# Side-chain choices for a minibinder against citrate lyase subunit gamma

The site on citrate lyase subunit gamma from Synergistales posed a mixed chemical problem. Leucine and isoleucine side chains lay among charged and polar groups, so a binder had to cover greasy surface while accommodating neighbors that normally interact with water. Here a helical, 94-residue minibinder was edited against that site. All outcomes were computational predictions from computed structures, and none was measured by experiment.

Target sequence: MERKDTPNSVTAQSGTLESSDCLVTCSLQDHLEIEYKGPDKADLLRERAEQIVREAVLKYKLKGAYVTIQDNGALAITMRARIETAIERCLGENDHEGR

Starting binder: NISFKRLLKIAEEFEENEPDFKGAAFFLKKLLTSSVKAFKRFLGTSSDTISKKELLKLMKSPEFVEDYKIFTGGSAEEYISKIPKFVDKVIEAQ

Backbone model:
């Protein structure tokens, strides 16, 4: 069985690696997995990022997701927008709604 | 209302020329440089503009204040006390 047949096979992205931004990658799965790479060694930013992901997973009623975040100093409001957009793209939201 | 482009230019000028508001200006610049879409989602609007009331609400929000502390190392109390005057001056500069 080699077809990409699950509704969760699509990997979607939002954001950039530019200063003050983050690049979020998401694919849906049965449990939550989060990988975070950011500028701060104090773990505070990692915990913040993970909390934002958990809130987004709950908001969109996901069973789980594999979410990776490459953070170049994004504010929480920015990171939330990127995470939510990536999830929406995974859910098959209309791709031309980039409004 | 003030456009996001003009707001960014004012923030850049304040960061350079207004010592009392340098941190707030830097932080507003940081947001506007990376994520106009985040602004629009927060405001619930498709517009490229923000009102004085909306800007004040954004910059006083707990999430924004915490980010200020994290990224600048500055005092949240000092920042919060300055925000009303900062916003007034930004609106006057447009």
């Amino acid at each position: 069985m080699e077809r990409k047949d699950t509704p969760n096979s699509v990997t979607a992205q939002s954001g950039t690696l530019e200063s003050s931004d983050c690049l979020v990658t998401c694919s849906l799965q049965d449990h939550l997995e989060i990988e975070y790479k950011g500028p701060d060694k104090a773990d505070l930013l990692r915990e913040r990022a993970e909390q934002i992901v958990r809130e987004a997973v709950l908001k969109y009623k996901l069973k789980g997701a594999y979410v990776t975040i490459q953070d170049n100093g994004a504010l929480a409001i920015t990171m939330r927008a990127r995470i939510e957009t990536a999830i929406e793209r995974c859910l098959g939201e209309n791709d031309h709604e980039g409004r | 209302n003030i456009s996001f482009k003009r707001l960014l230019k004012i923030a850049e000028e304040f960061e350079e020329n207004e010592p009392d508001f340098k941190g707030a200006a830097f932080f507003l610049k940081k947001l506007l440089t990376s994520s106009v879409k985040a602004f629009k989602r927060f405001l619930g609007t498709s517009s490229d503009t923000i009102s004085k009331k909306e800007l004040l609400k954004l910059m006083k929000s707990p999430e924004f204040v915490e980010d200020y502390k994290i990224f600048t190392g500055g005092s949240a109390e000092e920042y919060i006390s300055k925000i009303p005057k900062f916003v007034d001056k930004v609106i006057e500069a447009q």

Each variant was compared with the parent sequence, meaning the best-ranked design up to that point.

## 1. F71E

The edit F71E, in binder helix 5, ranked worse. The phenylalanine had rested against target Gly73 and Leu75, whereas glutamate only grazed target Lys41. Binder Lys30 also lost its hydrogen bond to target Ser20. A new backbone hydrogen bond from binder Ile70 to target Lys41 apparently could not make up for these losses.

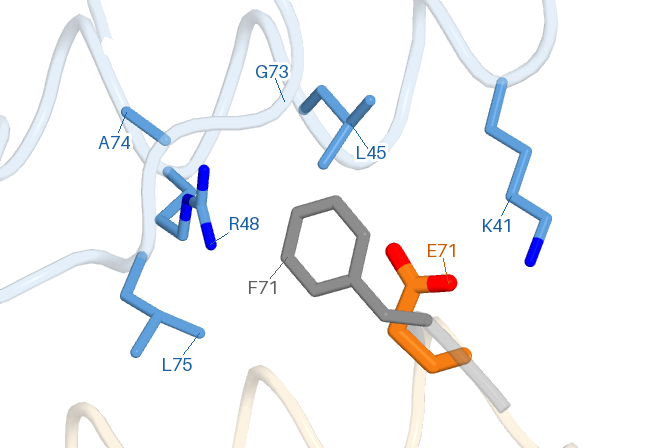
F71E near target Lys41, Gly73 and Leu75, with the old side chain gray, the new one orange and target residues blue. These views use one predicted model apiece and draw its polar contacts as dashes; some don't hold up in repeat predictions, and the text doesn't count them.

## 2. K30H and E63W

Together, K30H in helix 2 and E63W in helix 5 came out behind in the prediction. Histidine preserved the lysine's contacts with target Ser20, Gly73 and Leu75. Tryptophan lay against target Ala76 and Arg80 but could not reproduce the glutamate's salt bridge to that arginine. The lost charge pair was a plausible cause, although neither edit was tried alone.

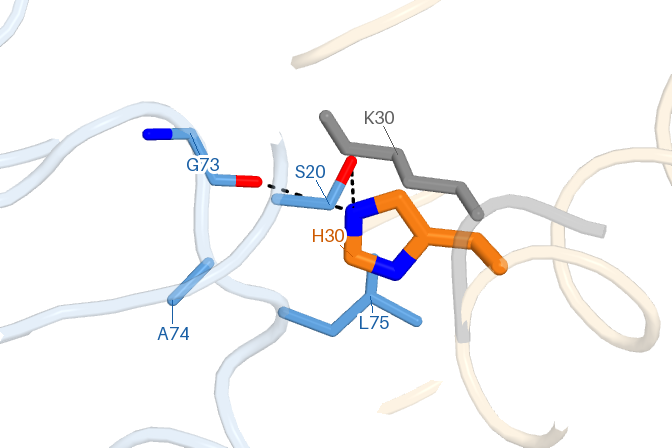
K30H beside target Ser20, Gly73 and Leu75.

## 3. L58Y and D67L

Combining L58Y in helix 4 with D67L in helix 5 was predicted to be strongly deleterious. Binder Leu58 had only brushed target Ile77, while binder Asp67 had formed a salt bridge with target Arg48 and a hydrogen bond to the backbone of target Ala76. A leucine side chain could supply neither polar interaction. However, the variant could not be placed reliably on the target, and the bulkier tyrosine may also have contributed.

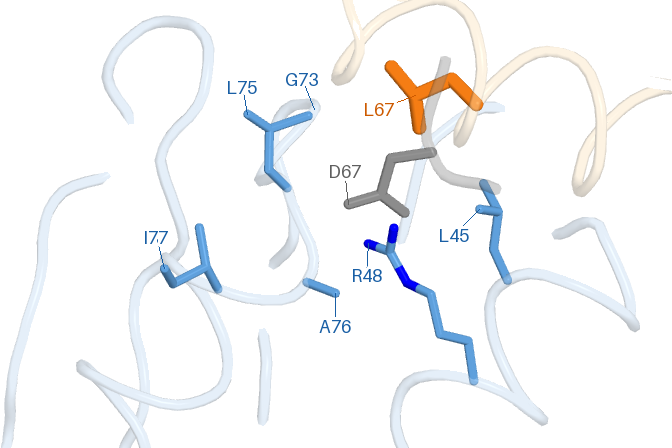
D67L with target Arg48, Leu75 and Ala76.

## 4. S35V

The predicted effect of S35V, in a binder loop, was neutral. Neither serine nor valine held a consistent contact with the target, which probably explained the tolerance. Binder Ile70 gained a backbone hydrogen bond to target Lys41, but the starting design remained the parent sequence.

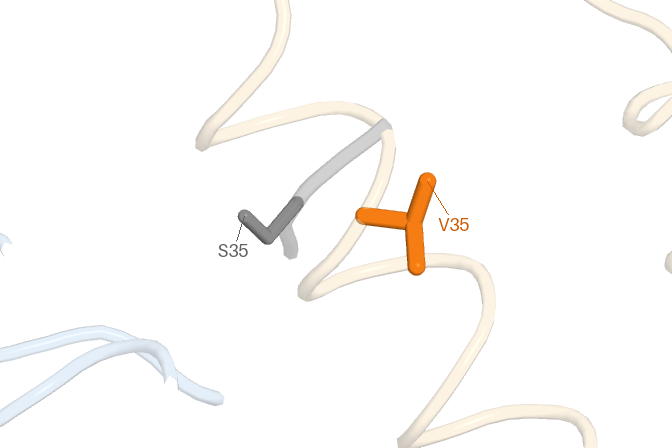
S35V, with the old binder laid onto the new pose and no target residue close enough to draw.

## 5. F64M

F64M, in helix 5, ranked better and was carried forward. Phenylalanine had contacted target Leu75; methionine kept that contact and also reached target Ile77. Its flexible, unbranched side chain probably followed this hydrophobic surface more closely than a rigid ring could. The gain came even though binder Ile70 lost contact with target Leu44.

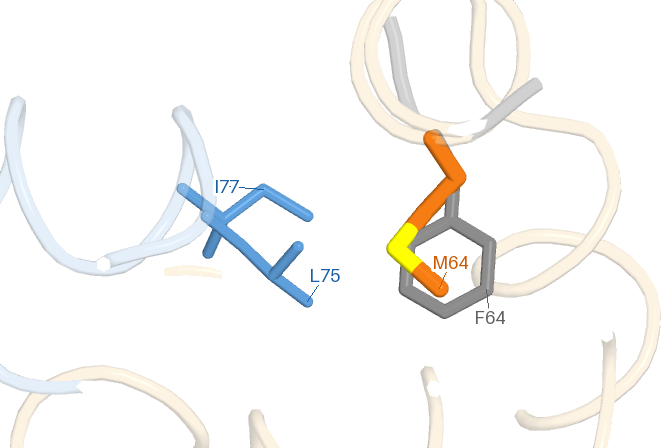
F64M beside target Leu75 and Ile77.

## 6. L31Y

With L31Y in helix 2, the variant ranked far worse. In the parent sequence, this leucine sat against target Ile77, and tyrosine touched target Leu75 as well. Nearby, however, binder Lys30 and Ser34 lost their packing against target Ser20, and the lysine lost its hydrogen bond to the backbone of target Gly73. The larger ring may have pushed helix 2 out of position, adding contact at its neighbors' expense.

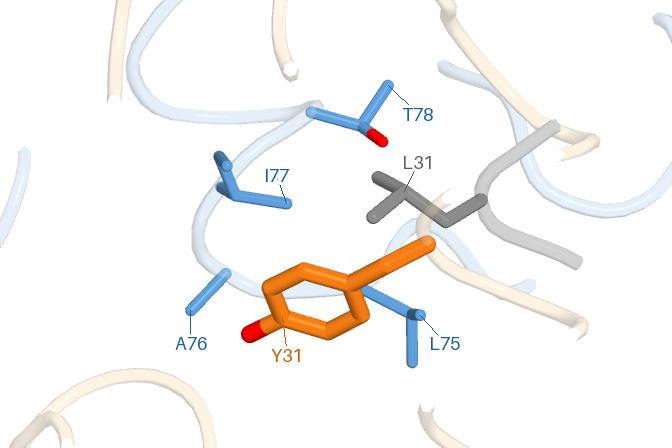
L31Y among target Leu75, Ala76, Ile77 and Thr78.

## 7. S34G

S34G, also in helix 2, was predicted to be neutral and was not kept. Serine had nestled against target Ser20 and Asp21, hydrogen-bonding to target Thr78 and, through its backbone, to target Arg82. Glycine made only glancing contact with these residues. The unchanged ranking suggested that the serine's interactions brought little net benefit, perhaps because water could satisfy the same polar groups.

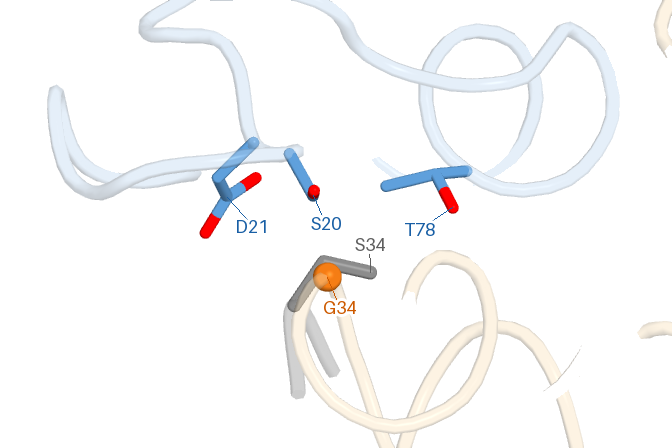
S34G near target Ser20, Asp21 and Thr78.

## 8. F27L

The helix 2 edit F27L was computed to be favorable, and it joined F64M in the parent sequence. Both side chains lay against target Leu75, but with leucine present, binder Lys30 also packed against target Gly73. A smaller hydrophobic residue may have let the helix settle more comfortably against this target loop.

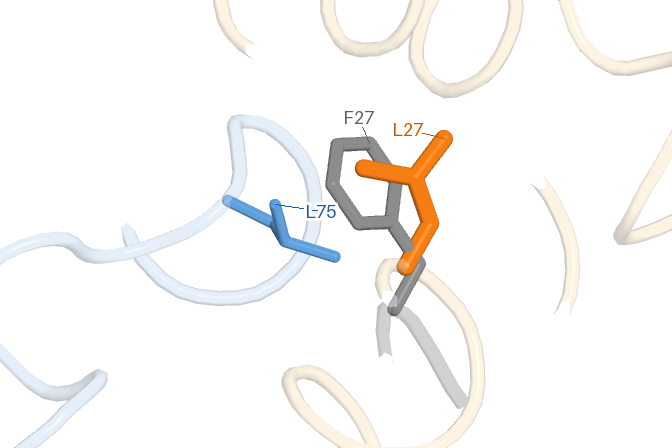
F27L next to target Leu75.

## 9. S34V

S34V ranked level with the parent sequence, so serine stayed. Valine maintained the packing against target Ser20 and Asp21 but had no hydroxyl for the hydrogen bond to target Thr78. Binder Lys30 also lost its packing against target Gly73, which cautioned against crediting that contact alone for the preceding gain.

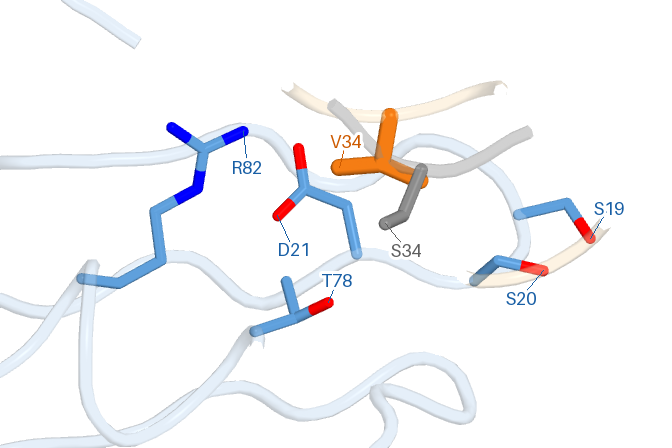
S34V with target Ser20, Asp21, Thr78 and Arg82.

## 10. L27A and F71W

The variant carrying L27A in helix 2 and F71W in helix 5 came out far behind in the prediction. Alanine scarcely reached target Leu75, and tryptophan met target Leu45 and Gly73 in place of Leu75. Both edits thus withdrew cover from the same target leucine. That was a likely reason for the large drop, though their separate shares could not be determined.

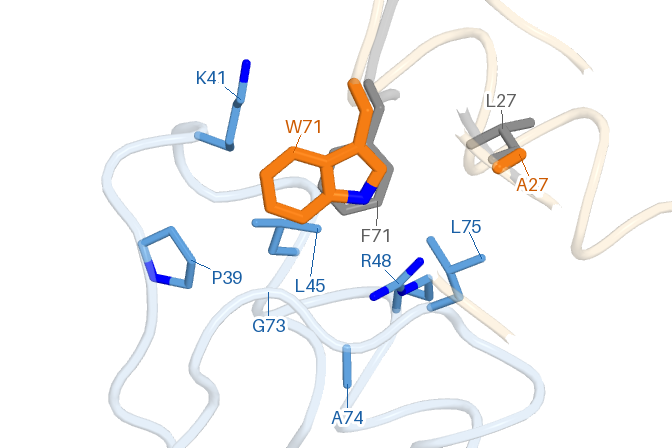
F71W and L27A around target Leu45, Gly73 and Leu75.

## 11. S61R

S61R, in a binder loop, left the ranking essentially unchanged and was not adopted. Arginine, like serine, only skimmed target Ile77 and found no salt-bridge partner on the target. Elsewhere, binder Ser34 lost contacts with target Ser20 and Thr78, while binder Arg41 was no longer close to the similarly charged target Lys59. These changes may have been minor or may have offset one another.

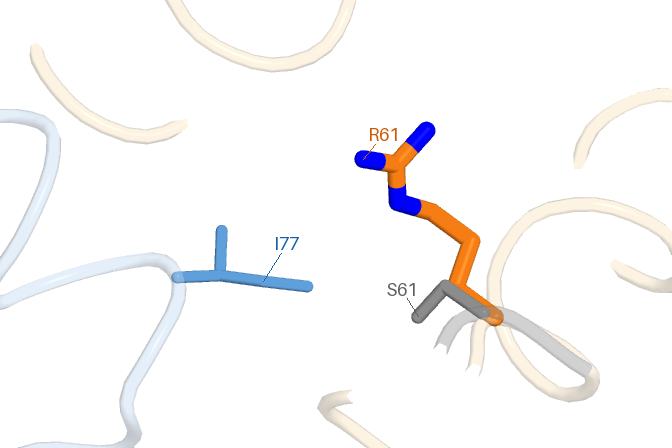
S61R near target Ile77.

## 12. I70Y

For I70Y, in helix 5, the predicted effect was negative. Isoleucine had leaned on target Leu45, and tyrosine kept that contact while adding target Arg48. The contacts alone did not explain the decline. One possibility was that a compact aliphatic group suited this spot better than a long ring with a polar tip.

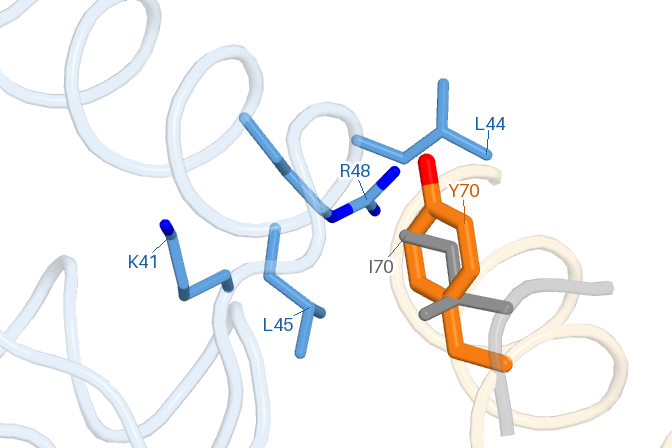
I70Y beside target Leu44, Leu45 and Arg48.

## 13. D67S

D67S, in helix 5, was computed to be highly unfavorable. Serine retained the hydrogen bond to the backbone of target Ala76, but lost the salt bridge to target Arg48 and the packing against target Leu75. This variant isolated binder position 67 and suggested that a hydrogen bond alone was insufficient there. A need for negative charge also fitted the earlier variant containing D67L.

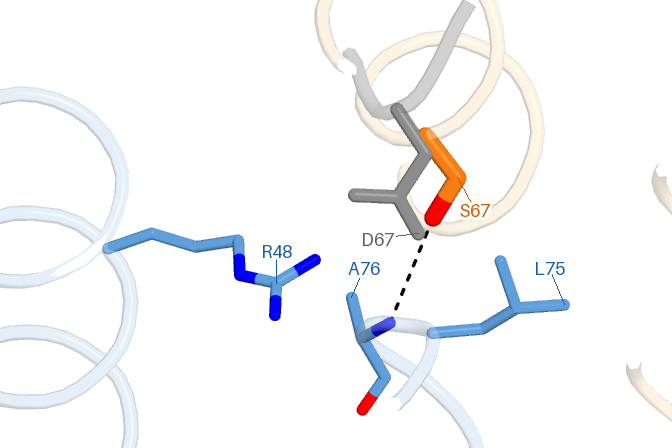
D67S with target Arg48, Leu75 and Ala76.

## 14. F39V and E54Q

Paired edits F39V in helix 3 and E54Q in helix 4 came out ahead in the prediction, and both entered the parent sequence. Neither position engaged the target consistently, before or after, but binder Ala38 now rested against target Ile77. An indirect adjustment of helix 3 was plausible, although the benefit could not be assigned to either edit.

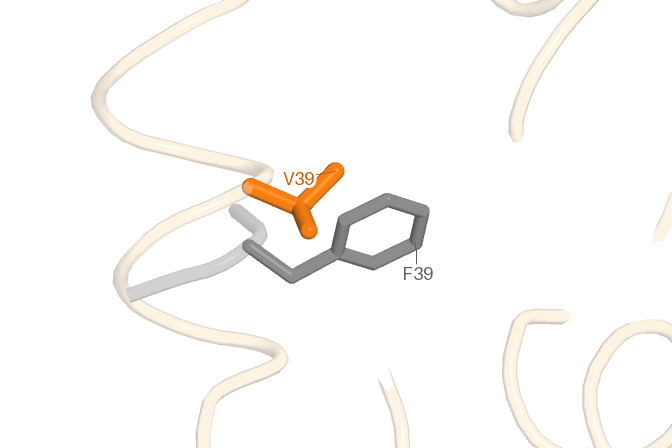
F39V, with no target residue near enough to be drawn.

## 15. K37E and F71Y

The combination of K37E in helix 3 and F71Y in helix 5 was predicted to be neutral and was set aside. Lysine had touched the similarly charged target Arg99, while glutamate made no lasting target contact. Tyrosine stayed on target Leu75 and added target Leu45, and binder Glu66 gained contact with target Arg48. Unlike glutamate or tryptophan at position 71, tyrosine preserved the cover over Leu75, which may have explained why it was tolerated.

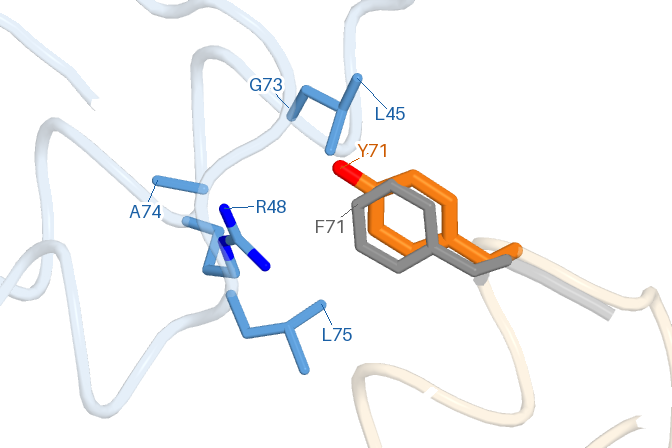
F71Y near target Leu45, Arg48 and Leu75.

## 16. M64K

M64K, in helix 5, was predicted to be deleterious. Methionine had spanned target Leu75 and Ile77, whereas lysine hardly met the leucine and left the isoleucine. Binder Glu63 also lost contact with target Ile77 and approached the negatively charged target Glu55. Because lysine was also long and flexible, the comparison suggested that this position needed hydrophobic character as well as reach.

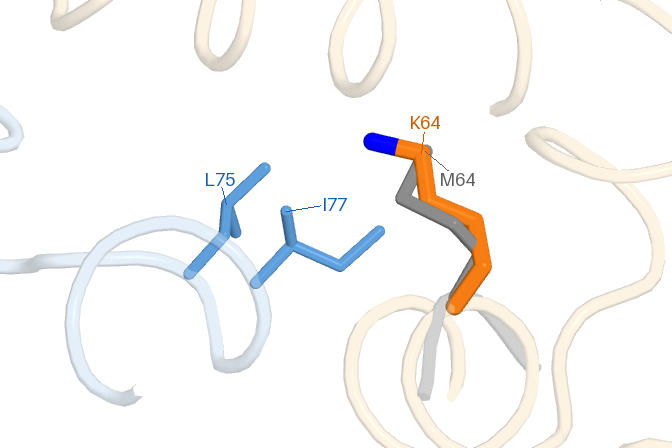
M64K beside target Leu75 and Ile77.

## 17. K37E

On its own, K37E ranked about the same as the parent sequence and was not retained. It removed a positive charge from beside target Arg99, but also gave up the packing there and formed no steady salt bridge. Reversing a seemingly repulsive charge therefore brought no predicted gain. The result also implied that F71Y had been roughly neutral in the earlier pair.

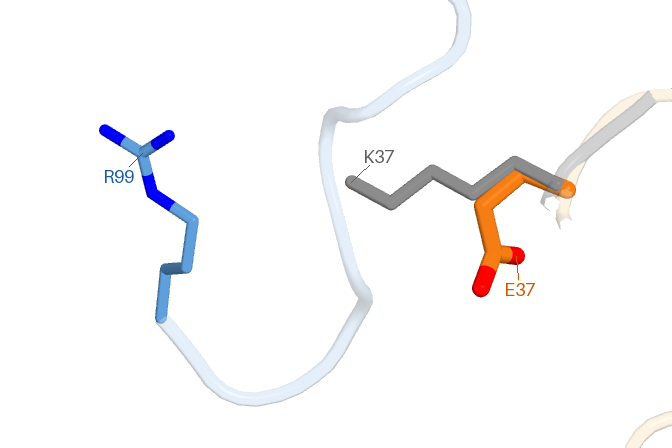
K37E near target Arg99.

## The final design and what the target favored

The best design carried F27L, F39V, E54Q and F64M. It ranked far better than the start, and its interface was predicted with confidence.

Final binder: NISFKRLLKIAEEFEENEPDFKGAAFLLKKLLTSSVKAVKRFLGTSSDTISKKQLLKLMKSPEMVEDYKIFTGGSAEEYISKIPKFVDKVIEAQ

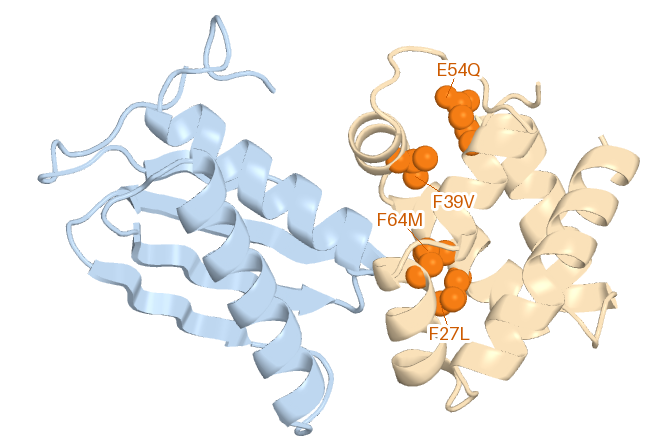
The final complex, with the target pale blue, the binder pale orange and side chains that differ from the start as orange spheres.

The predictions favored close hydrophobic cover over target Leu75 and Ile77. On the binder, this meant leucine at positions 27 and 31, methionine at 64 and phenylalanine, or probably tyrosine, at 71, with Ala38 and Phe42 alongside. Isoleucine was preferred to tyrosine at binder position 70, facing target Leu44 and Leu45.

Among polar residues, the predictions most clearly favored binder Asp67, paired with target Arg48. Binder Lys30 hydrogen-bonded to target Ser20 and Gly73, and binder Arg41 formed salt bridges with target Glu84 and Glu88, although no variant isolated their contributions. Binder positions 34, 35, 37 and 61 tolerated the edits tried. The changes to avoid, according to the predictions, were charged side chains at binder positions 64 and 71, bulky rings at 31 and 70, loss of cover over target Leu75, and removal of the carboxylate at binder position 67.